# Fitting a minibinder to ribonuclease P protein component 1

How can a small protein cover greasy side chains while satisfying the charges and backbone groups beside them? This site on archaeal ribonuclease P protein component 1 poses that problem to a 75-residue minibinder.

Target sequence: MDMKHHSWLGRTLNVIDSSDVSLIGMKGLVLDETRETIVISHDEQTKTLGKQAIRFTVDDSKVINGSLVRQRAEDRINRNYKEDAE

Starting binder: GPSPPKLLVELYEEDGEFWINVVLIEGLNVTRKYVKVPKKDILKKGKKIEKEYLKKFPEIKDVRFRVVNPKKVLQ

In silico complex, binder last:
Amino acid sequence: MDMKHHSWLGRTLNVIDSSDVSLIGMKGLVLDETRETIVISHDEQTKTLGKQAIRFTVDDSKVINGSLVRQRAEDRINRNYKEDAE
Amino acid sequence: GPSPPKLLVELYEEDGEFWINVVLIEGLNVTRKYVKVPKKDILKKGKKIEKEYLKKFPEIKDVRFRVVNPKKVLQ
Repeated sequence: MDMKHHSWLGRTLNVIDSSDVSLIGMKGLVLDETRETIVISHDEQTKTLGKQAIRFTVDDSKVINGSLVRQRAEDRINRNYKEDAE
Repeated sequence: GPSPPKLLVELYEEDGEFWINVVLIEGLNVTRKYVKVPKKDILKKGKKIEKEYLKKFPEIKDVRFRVVNPKKVLQ
């Protein structure tokens, strides 16, 4: 399933790769998303992940490159389904 | 203090079936359920679910009502 156009809230995020090696394999439920970040619940703590620093999955999705989805959630979800307007 | 609760109500279609994804986030606690619904009723049911949650959980300050692929889901 391609998760790029669904909300990630409440789904399990898994960091597959990162420029910060301490993040690789980090896994948690998505609590929030901003333009540049994703907030997850990991080990009973909130963790804020920079989208630019990670490649990740959401549930059983294909890998998402975080640097390519640096936009507000509503813009990411709606962009593929809006009619193009000038 | 803890963040106010968040509610997501997301309407979508998958494999010809129509669904509502309901997510309530309370601090670190996440509850999720999926509701299968006939296409003709999906918008009305989604709005009803949203209203019911806002009544039951009046602390909700962040409500997100989303429709994935509105042309397919809502016509």

However plausible, all structures and outcomes here are computed, not measured. Each trial mutates the running best binder and is ranked against it.

## S3L + G27K + L28S

Is S3L + G27K + L28S predicted to make a better binder? Yes, far better, and it becomes the running best.

All three mutations lie in loops. Leu3 packs against target Leu31, where serine had no steady partner. Ser28 trades leucine's contacts with target Ser41, Glu44, Gln45 and Thr46 for a hydrogen bond to Ser41, while Lys27 makes no lasting contact. Either new interaction could contribute.

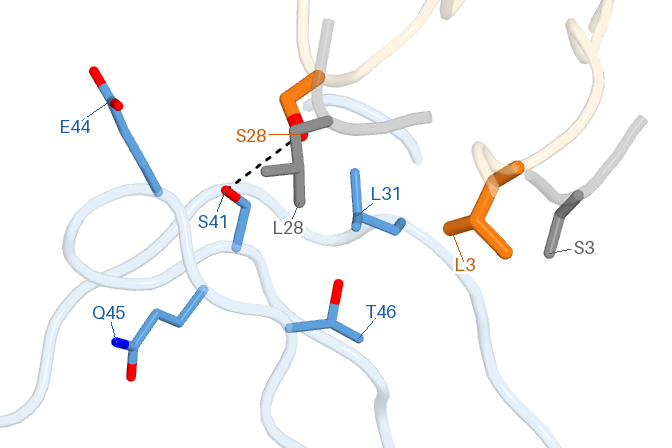
L28S and S3L near target Leu31, Ser41 and Thr46, with old side chains gray, new ones orange and target residues blue. These views use one predicted model apiece and draw its polar contacts as dashes; the discussion ignores those that don't recur across predictions.

## K6R + L8V

Is K6R + L8V a favorable change? No, it is predicted to be strongly unfavorable.

On the binder's first strand, Lys6 bonds to target Asp32 and the Leu31 backbone, while Leu8 rests against target Ser7 and Leu9. The variant cannot be placed reliably. Arginine keeps the charge but may fit differently, and valine may be too short.

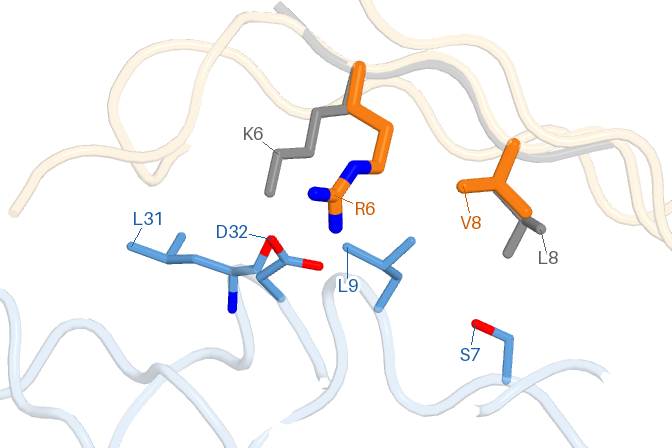
K6R and L8V overlaid on the earlier pose, with target Ser7, Leu9, Leu31 and Asp32.

## R64L + V67G

Should R64L + V67G worry or encourage us? It should worry us: predicted binding worsens greatly.

In the binder's fourth strand, Arg64 forms a salt bridge with target Asp32, and Val67's backbone bonds to target Asn78. No dependable complex emerges, but leucine cannot pair with a charge, and glycine may loosen the strand.

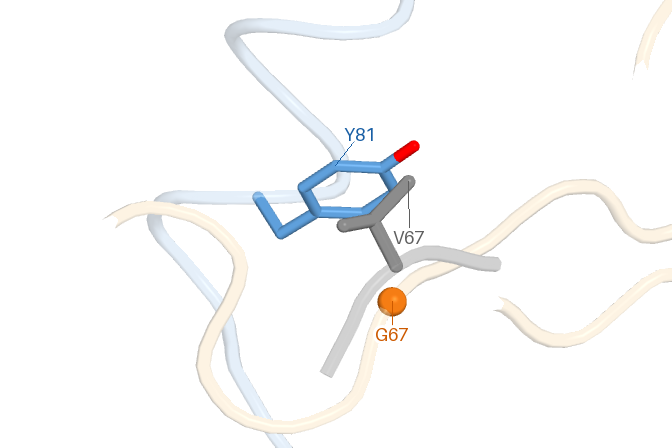
V67G with target Tyr81.

## N21S + V23N

With N21S + V23N, does the binder hold on any differently? Yes, its modelled hold is far weaker.

From the second strand, Asn21 only grazes target Arg11, and Val23 brushes target Leu9 and Gly10. These faint contacts hardly explain the loss, and the variant's placement is uncertain.

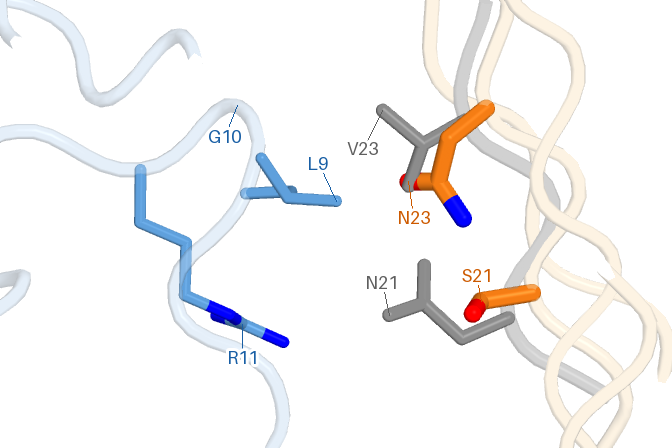
V23N and N21S with target Leu9, Gly10 and Arg11.

## R32Q + R66Y

What is the expected effect of R32Q + R66Y? It is expected to enhance binding, and both mutations carry forward.

On the third strand, Gln32 gives up arginine's hydrogen bond to the target's Leu9 backbone but removes a positive charge beside target Arg11. On the fourth, Tyr66 replaces a salt bridge to target Glu74 with packing across Ser7, Glu74 and Ile77. Less repulsion, broader packing or both may account for the gain.

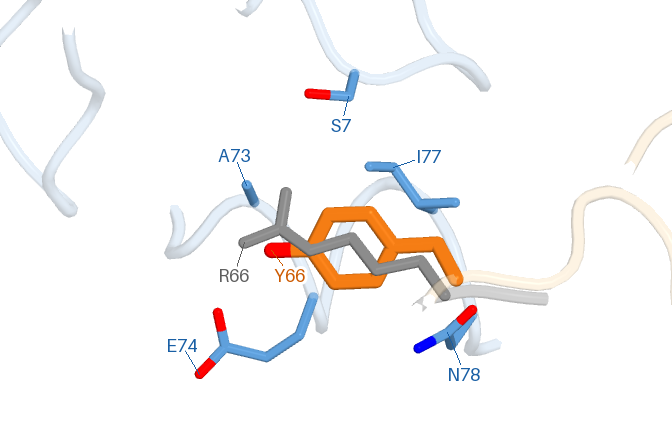
R66Y with target Ser7, Glu74 and Ile77.

## L8G + E10N

Is the L8G + E10N variant the better binder? No, it is predicted to be worse.

Gly8 has no side chain to cover target Ser7 and Leu9. Further along the first strand, Asn10 still bonds to target Ser7 but loses glutamate's contacts with target His6. Both shorter residues probably lack reach.

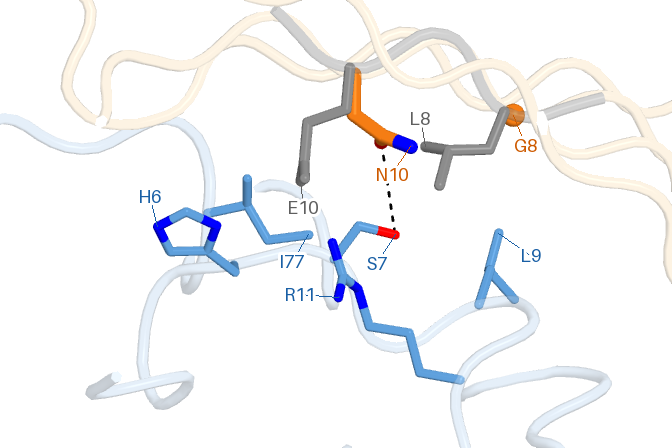
E10N and L8G with target His6, Ser7 and Leu9.

## E10S + Y12N + Q32I

Does E10S + Y12N + Q32I favor binding? No, the prediction is far worse.

Binder Glu10 bonds to target His6 and Ser7, Tyr12 lies against target Met1 and His6, and Gln32 makes little contact. The new arrangement is unresolved, but shrinking two first-strand side chains plausibly uncovers His6.

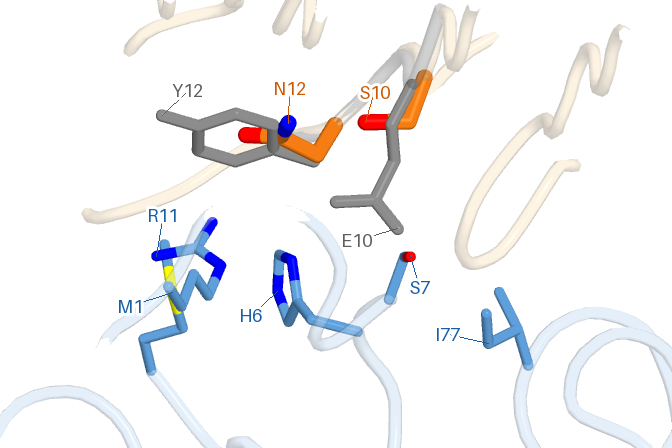
E10S and Y12N overlaid on the earlier pose, with target Met1, His6 and Ser7.

## Y34W + Y66K

Is Y34W + Y66K cause for concern or for hope? Concern, as predicted binding falls sharply.

Third-strand Tyr34 hydrogen-bonds to target Arg11, and Tyr66 covers target Ser7, Glu74 and Ile77. Tryptophan lacks the hydroxyl and lysine the ring, though without a trustworthy pose either explanation is tentative.

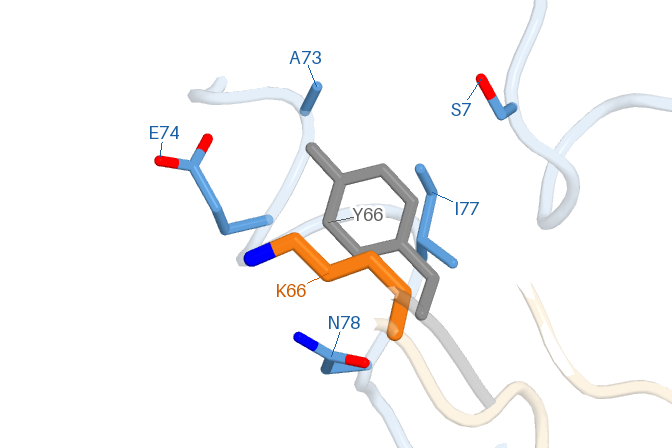
Y66K with target Ser7, Glu74 and Ile77.

## E14I + Y34R

If we swap in E14I + Y34R, does the grip change? Yes, it is predicted to loosen.

First-strand Ile14 touches target Met1, as glutamate does. Arg34 gains a salt bridge to target Asp59 but replaces the hydrogen bond to target Arg11 with a like-charge encounter, which may outweigh that gain.

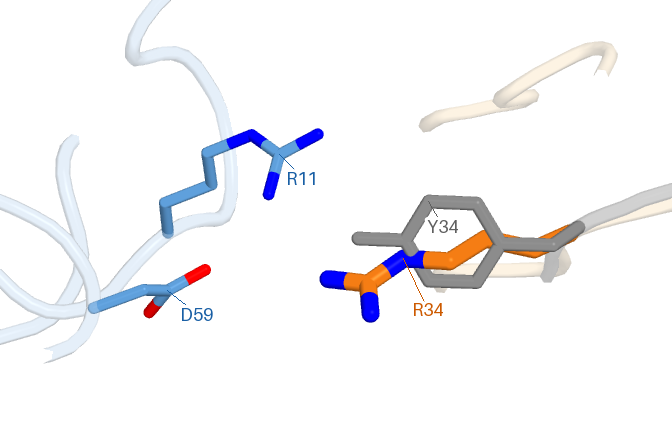
Y34R with target Arg11 and Asp59.

## L8Q + R64M

What should we expect from L8Q + R64M? Binding is expected to diminish greatly.

Gln8 hydrogen-bonds to target Ser7, and both new residues still touch target Leu9. Met64 loses the salt bridge to target Asp32, although binder Lys6 gains one. That exchange, or a polar amide beside leucine, could be costly.

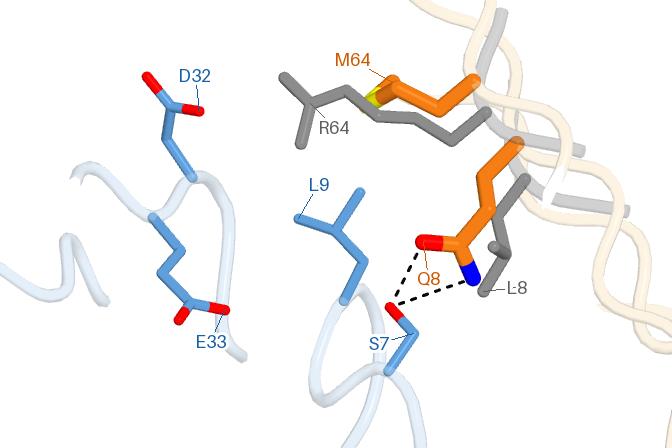
L8Q and R64M with target Ser7, Leu9 and Asp32.

## K6E + Y12L + V67W

Is K6E + Y12L + V67W predicted to bind better? No, far worse, with no reliable bound structure.

Glu6 reverses a charge beside target Asp32, suggesting repulsion. Leu12 removes the ring that meets target Met1 and His6, while Trp67 adds bulk where valine only skims target Ile77 and Asn78.

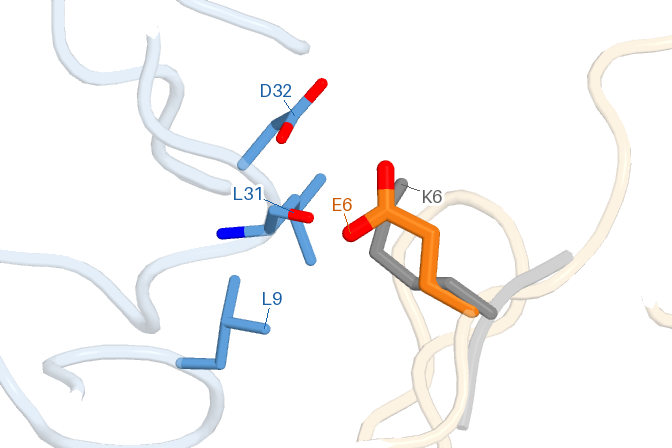
K6E overlaid on the earlier pose, with target Leu9, Leu31 and Asp32.

## I25N + V30K

Would I25N + V30K be favorable? No, it is computed to be very unfavorable.

Second-strand Ile25 covers target Leu9 and Leu31, and third-strand Val30 covers target Gly10 and Leu29. The variant finds no convincing position, perhaps because burying polar groups against leucines costs them their water without compensation.

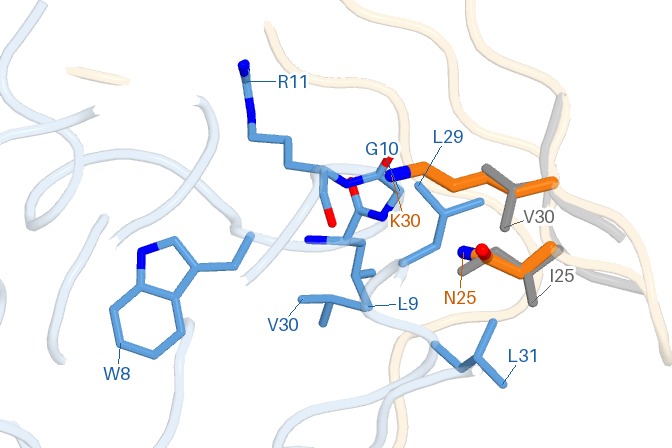
I25N and V30K overlaid on the earlier pose, with target Leu9, Leu29 and Leu31.

## Y66R + V68K

Should we welcome Y66R + V68K or be wary of it? Be wary: predicted binding is far poorer.

The mutations remove Tyr66's ring from the target helix and loop residue Val68 from target His5 and His6. The resulting pose is uncertain. Arg66 pairs with target Glu74 in the starting design, so arginine can fit there, and Lys68 may share the blame.

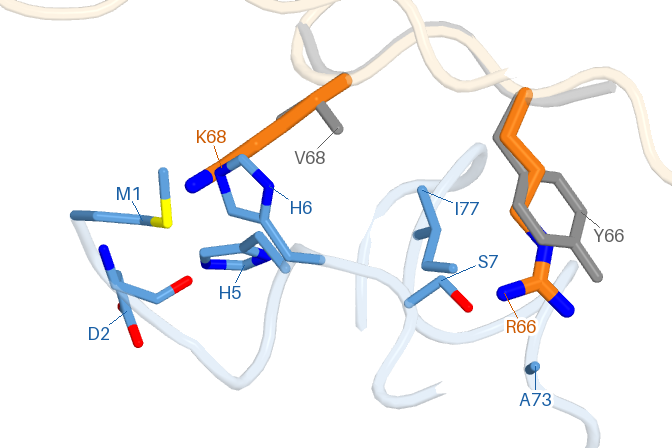
Y66R and V68K overlaid on the earlier pose, with target His5, His6 and Ile77.

## E14L + N21Y

Does E14L + N21Y alter the binder's hold? Yes, it is predicted to hold on better and becomes the running best.

Leu14 keeps the contact with target Met1. Unlike asparagine, Tyr21 lies well against target Arg11, and it hydrogen-bonds to the Leu9 backbone. Nearby, binder Val23 settles onto target Leu9 and Gly10, and Gln32 bonds to the Gly10 backbone. Tyrosine's reach may help, though neither mutation is tested alone.

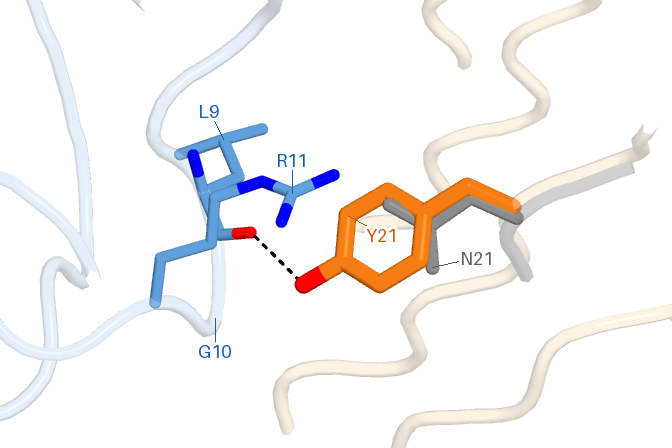
N21Y with target Leu9, Gly10 and Arg11.

## Y21F + Y66F + P70Q

Does Y21F + Y66F + P70Q give the better binder? No, it is predicted to be far worse.

Phe21 still meets target Arg11 but, lacking a hydroxyl, loses the Leu9 bond. Phe66 loses target Ala73, and Gln70, replacing a helical proline, reaches target Asn80. The backbone bonds from binder Val67 and Asn69 to target Asn78 also vanish, so several losses may combine.

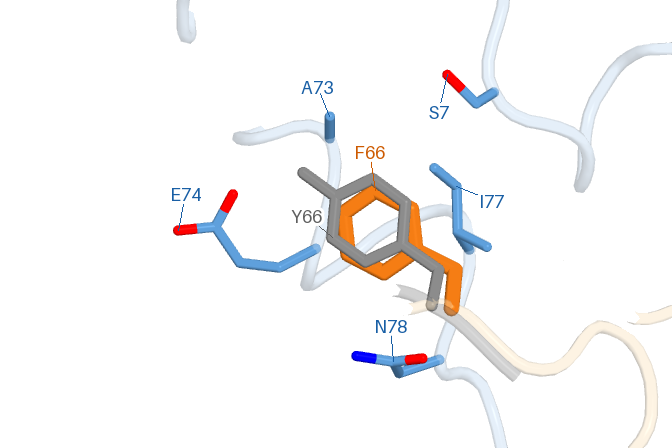
Y66F with target Ala73, Glu74, Ile77 and Asn78.

## E10L + Y66F + N69Y

Is E10L + Y66F + N69Y good for binding? No, it is predicted to be much worse, and its placement is unclear.

Leu10 cannot reproduce glutamate's hydrogen bonds to target His6 and Ser7. Phe66 lacks the hydroxyl, and bulky Tyr69 might disturb the loop's backbone bond to target Asn78.

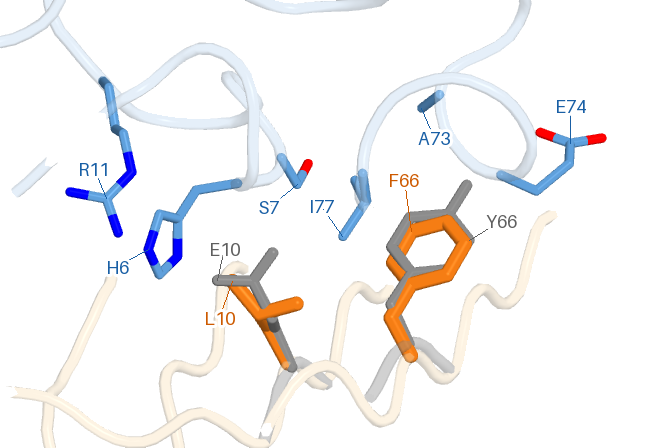
Y66F and E10L overlaid on the earlier pose, with target His6, Ser7 and Glu74.

## Y21E + Y66R + N69D

Does Y21E + Y66R + N69D warrant optimism or worry? Worry, since predicted binding drops steeply.

Charges replace the binder's rings against target Arg11 and Ile77, and another enters the loop beside target Asn78. Lost packing is a reasonable guess, but there is no credible pose to check.

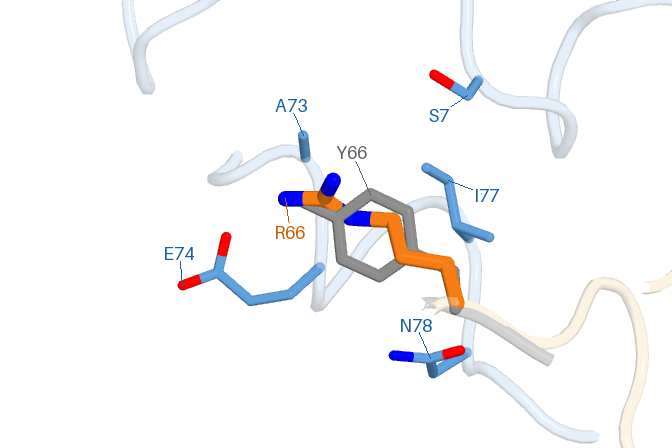
Y66R with target Ala73, Glu74 and Ile77.

## Y21F + R64M

What effect is Y21F + R64M expected to have? It is expected to diminish binding.

Phe21 stays against target Arg11 and Met64 against target Leu9, but their predecessors' bonds to the target's Leu9 backbone and Asp32 are gone. This suggests that packing alone does not replace those polar links.

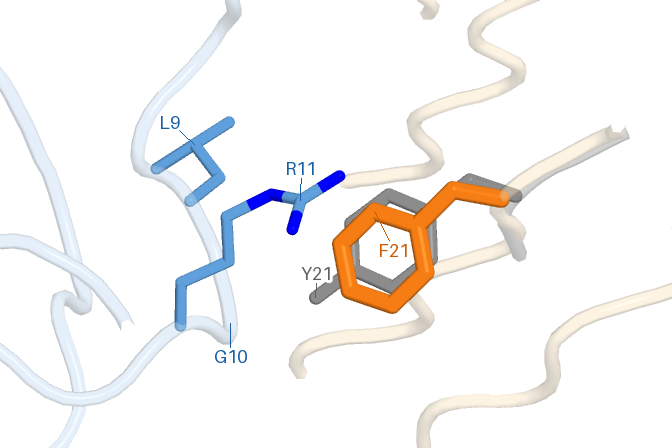
Y21F with target Leu9, Gly10 and Arg11.

## S3L + E14L + N21Y + G27K + L28S + R32Q + R66Y

The best design overall carries these seven mutations and is predicted to bind far better than the start.

Final binder: GPLPPKLLVELYELDGEFWIYVVLIEKSNVTQKYVKVPKKDILKKGKKIEKEYLKKFPEIKDVRFYVVNPKKVLQ

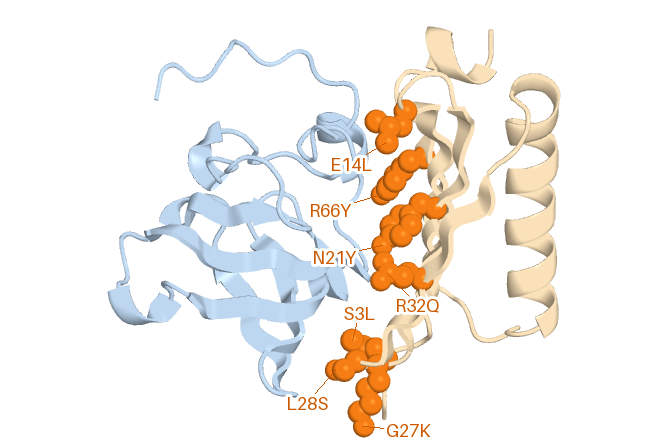
The final complex, with the target pale blue, the binder pale orange and side chains that differ from the start as orange spheres.

What does this target want? The predictions favor hydrophobic binder residues Leu8, Val23, Ile25 and Val30 over the target's Leu9, Leu29 and Leu31 patch. Around them they favor tyrosines: Tyr12 against target Met1 and His6, Tyr21 reaching the target's Leu9 backbone, Tyr34 bonding to target Arg11, and Tyr66 against the target helix. Positive Lys6 and Arg64 suit target Asp32, while Glu10 suits target His6 and Ser7.

They disfavor shrinking the hydrophobic residues or making them polar, placing positive charge beside target Arg11, and removing the groups that form hydrogen bonds and salt bridges. Because every trial combines mutations, each single-position preference remains an inference.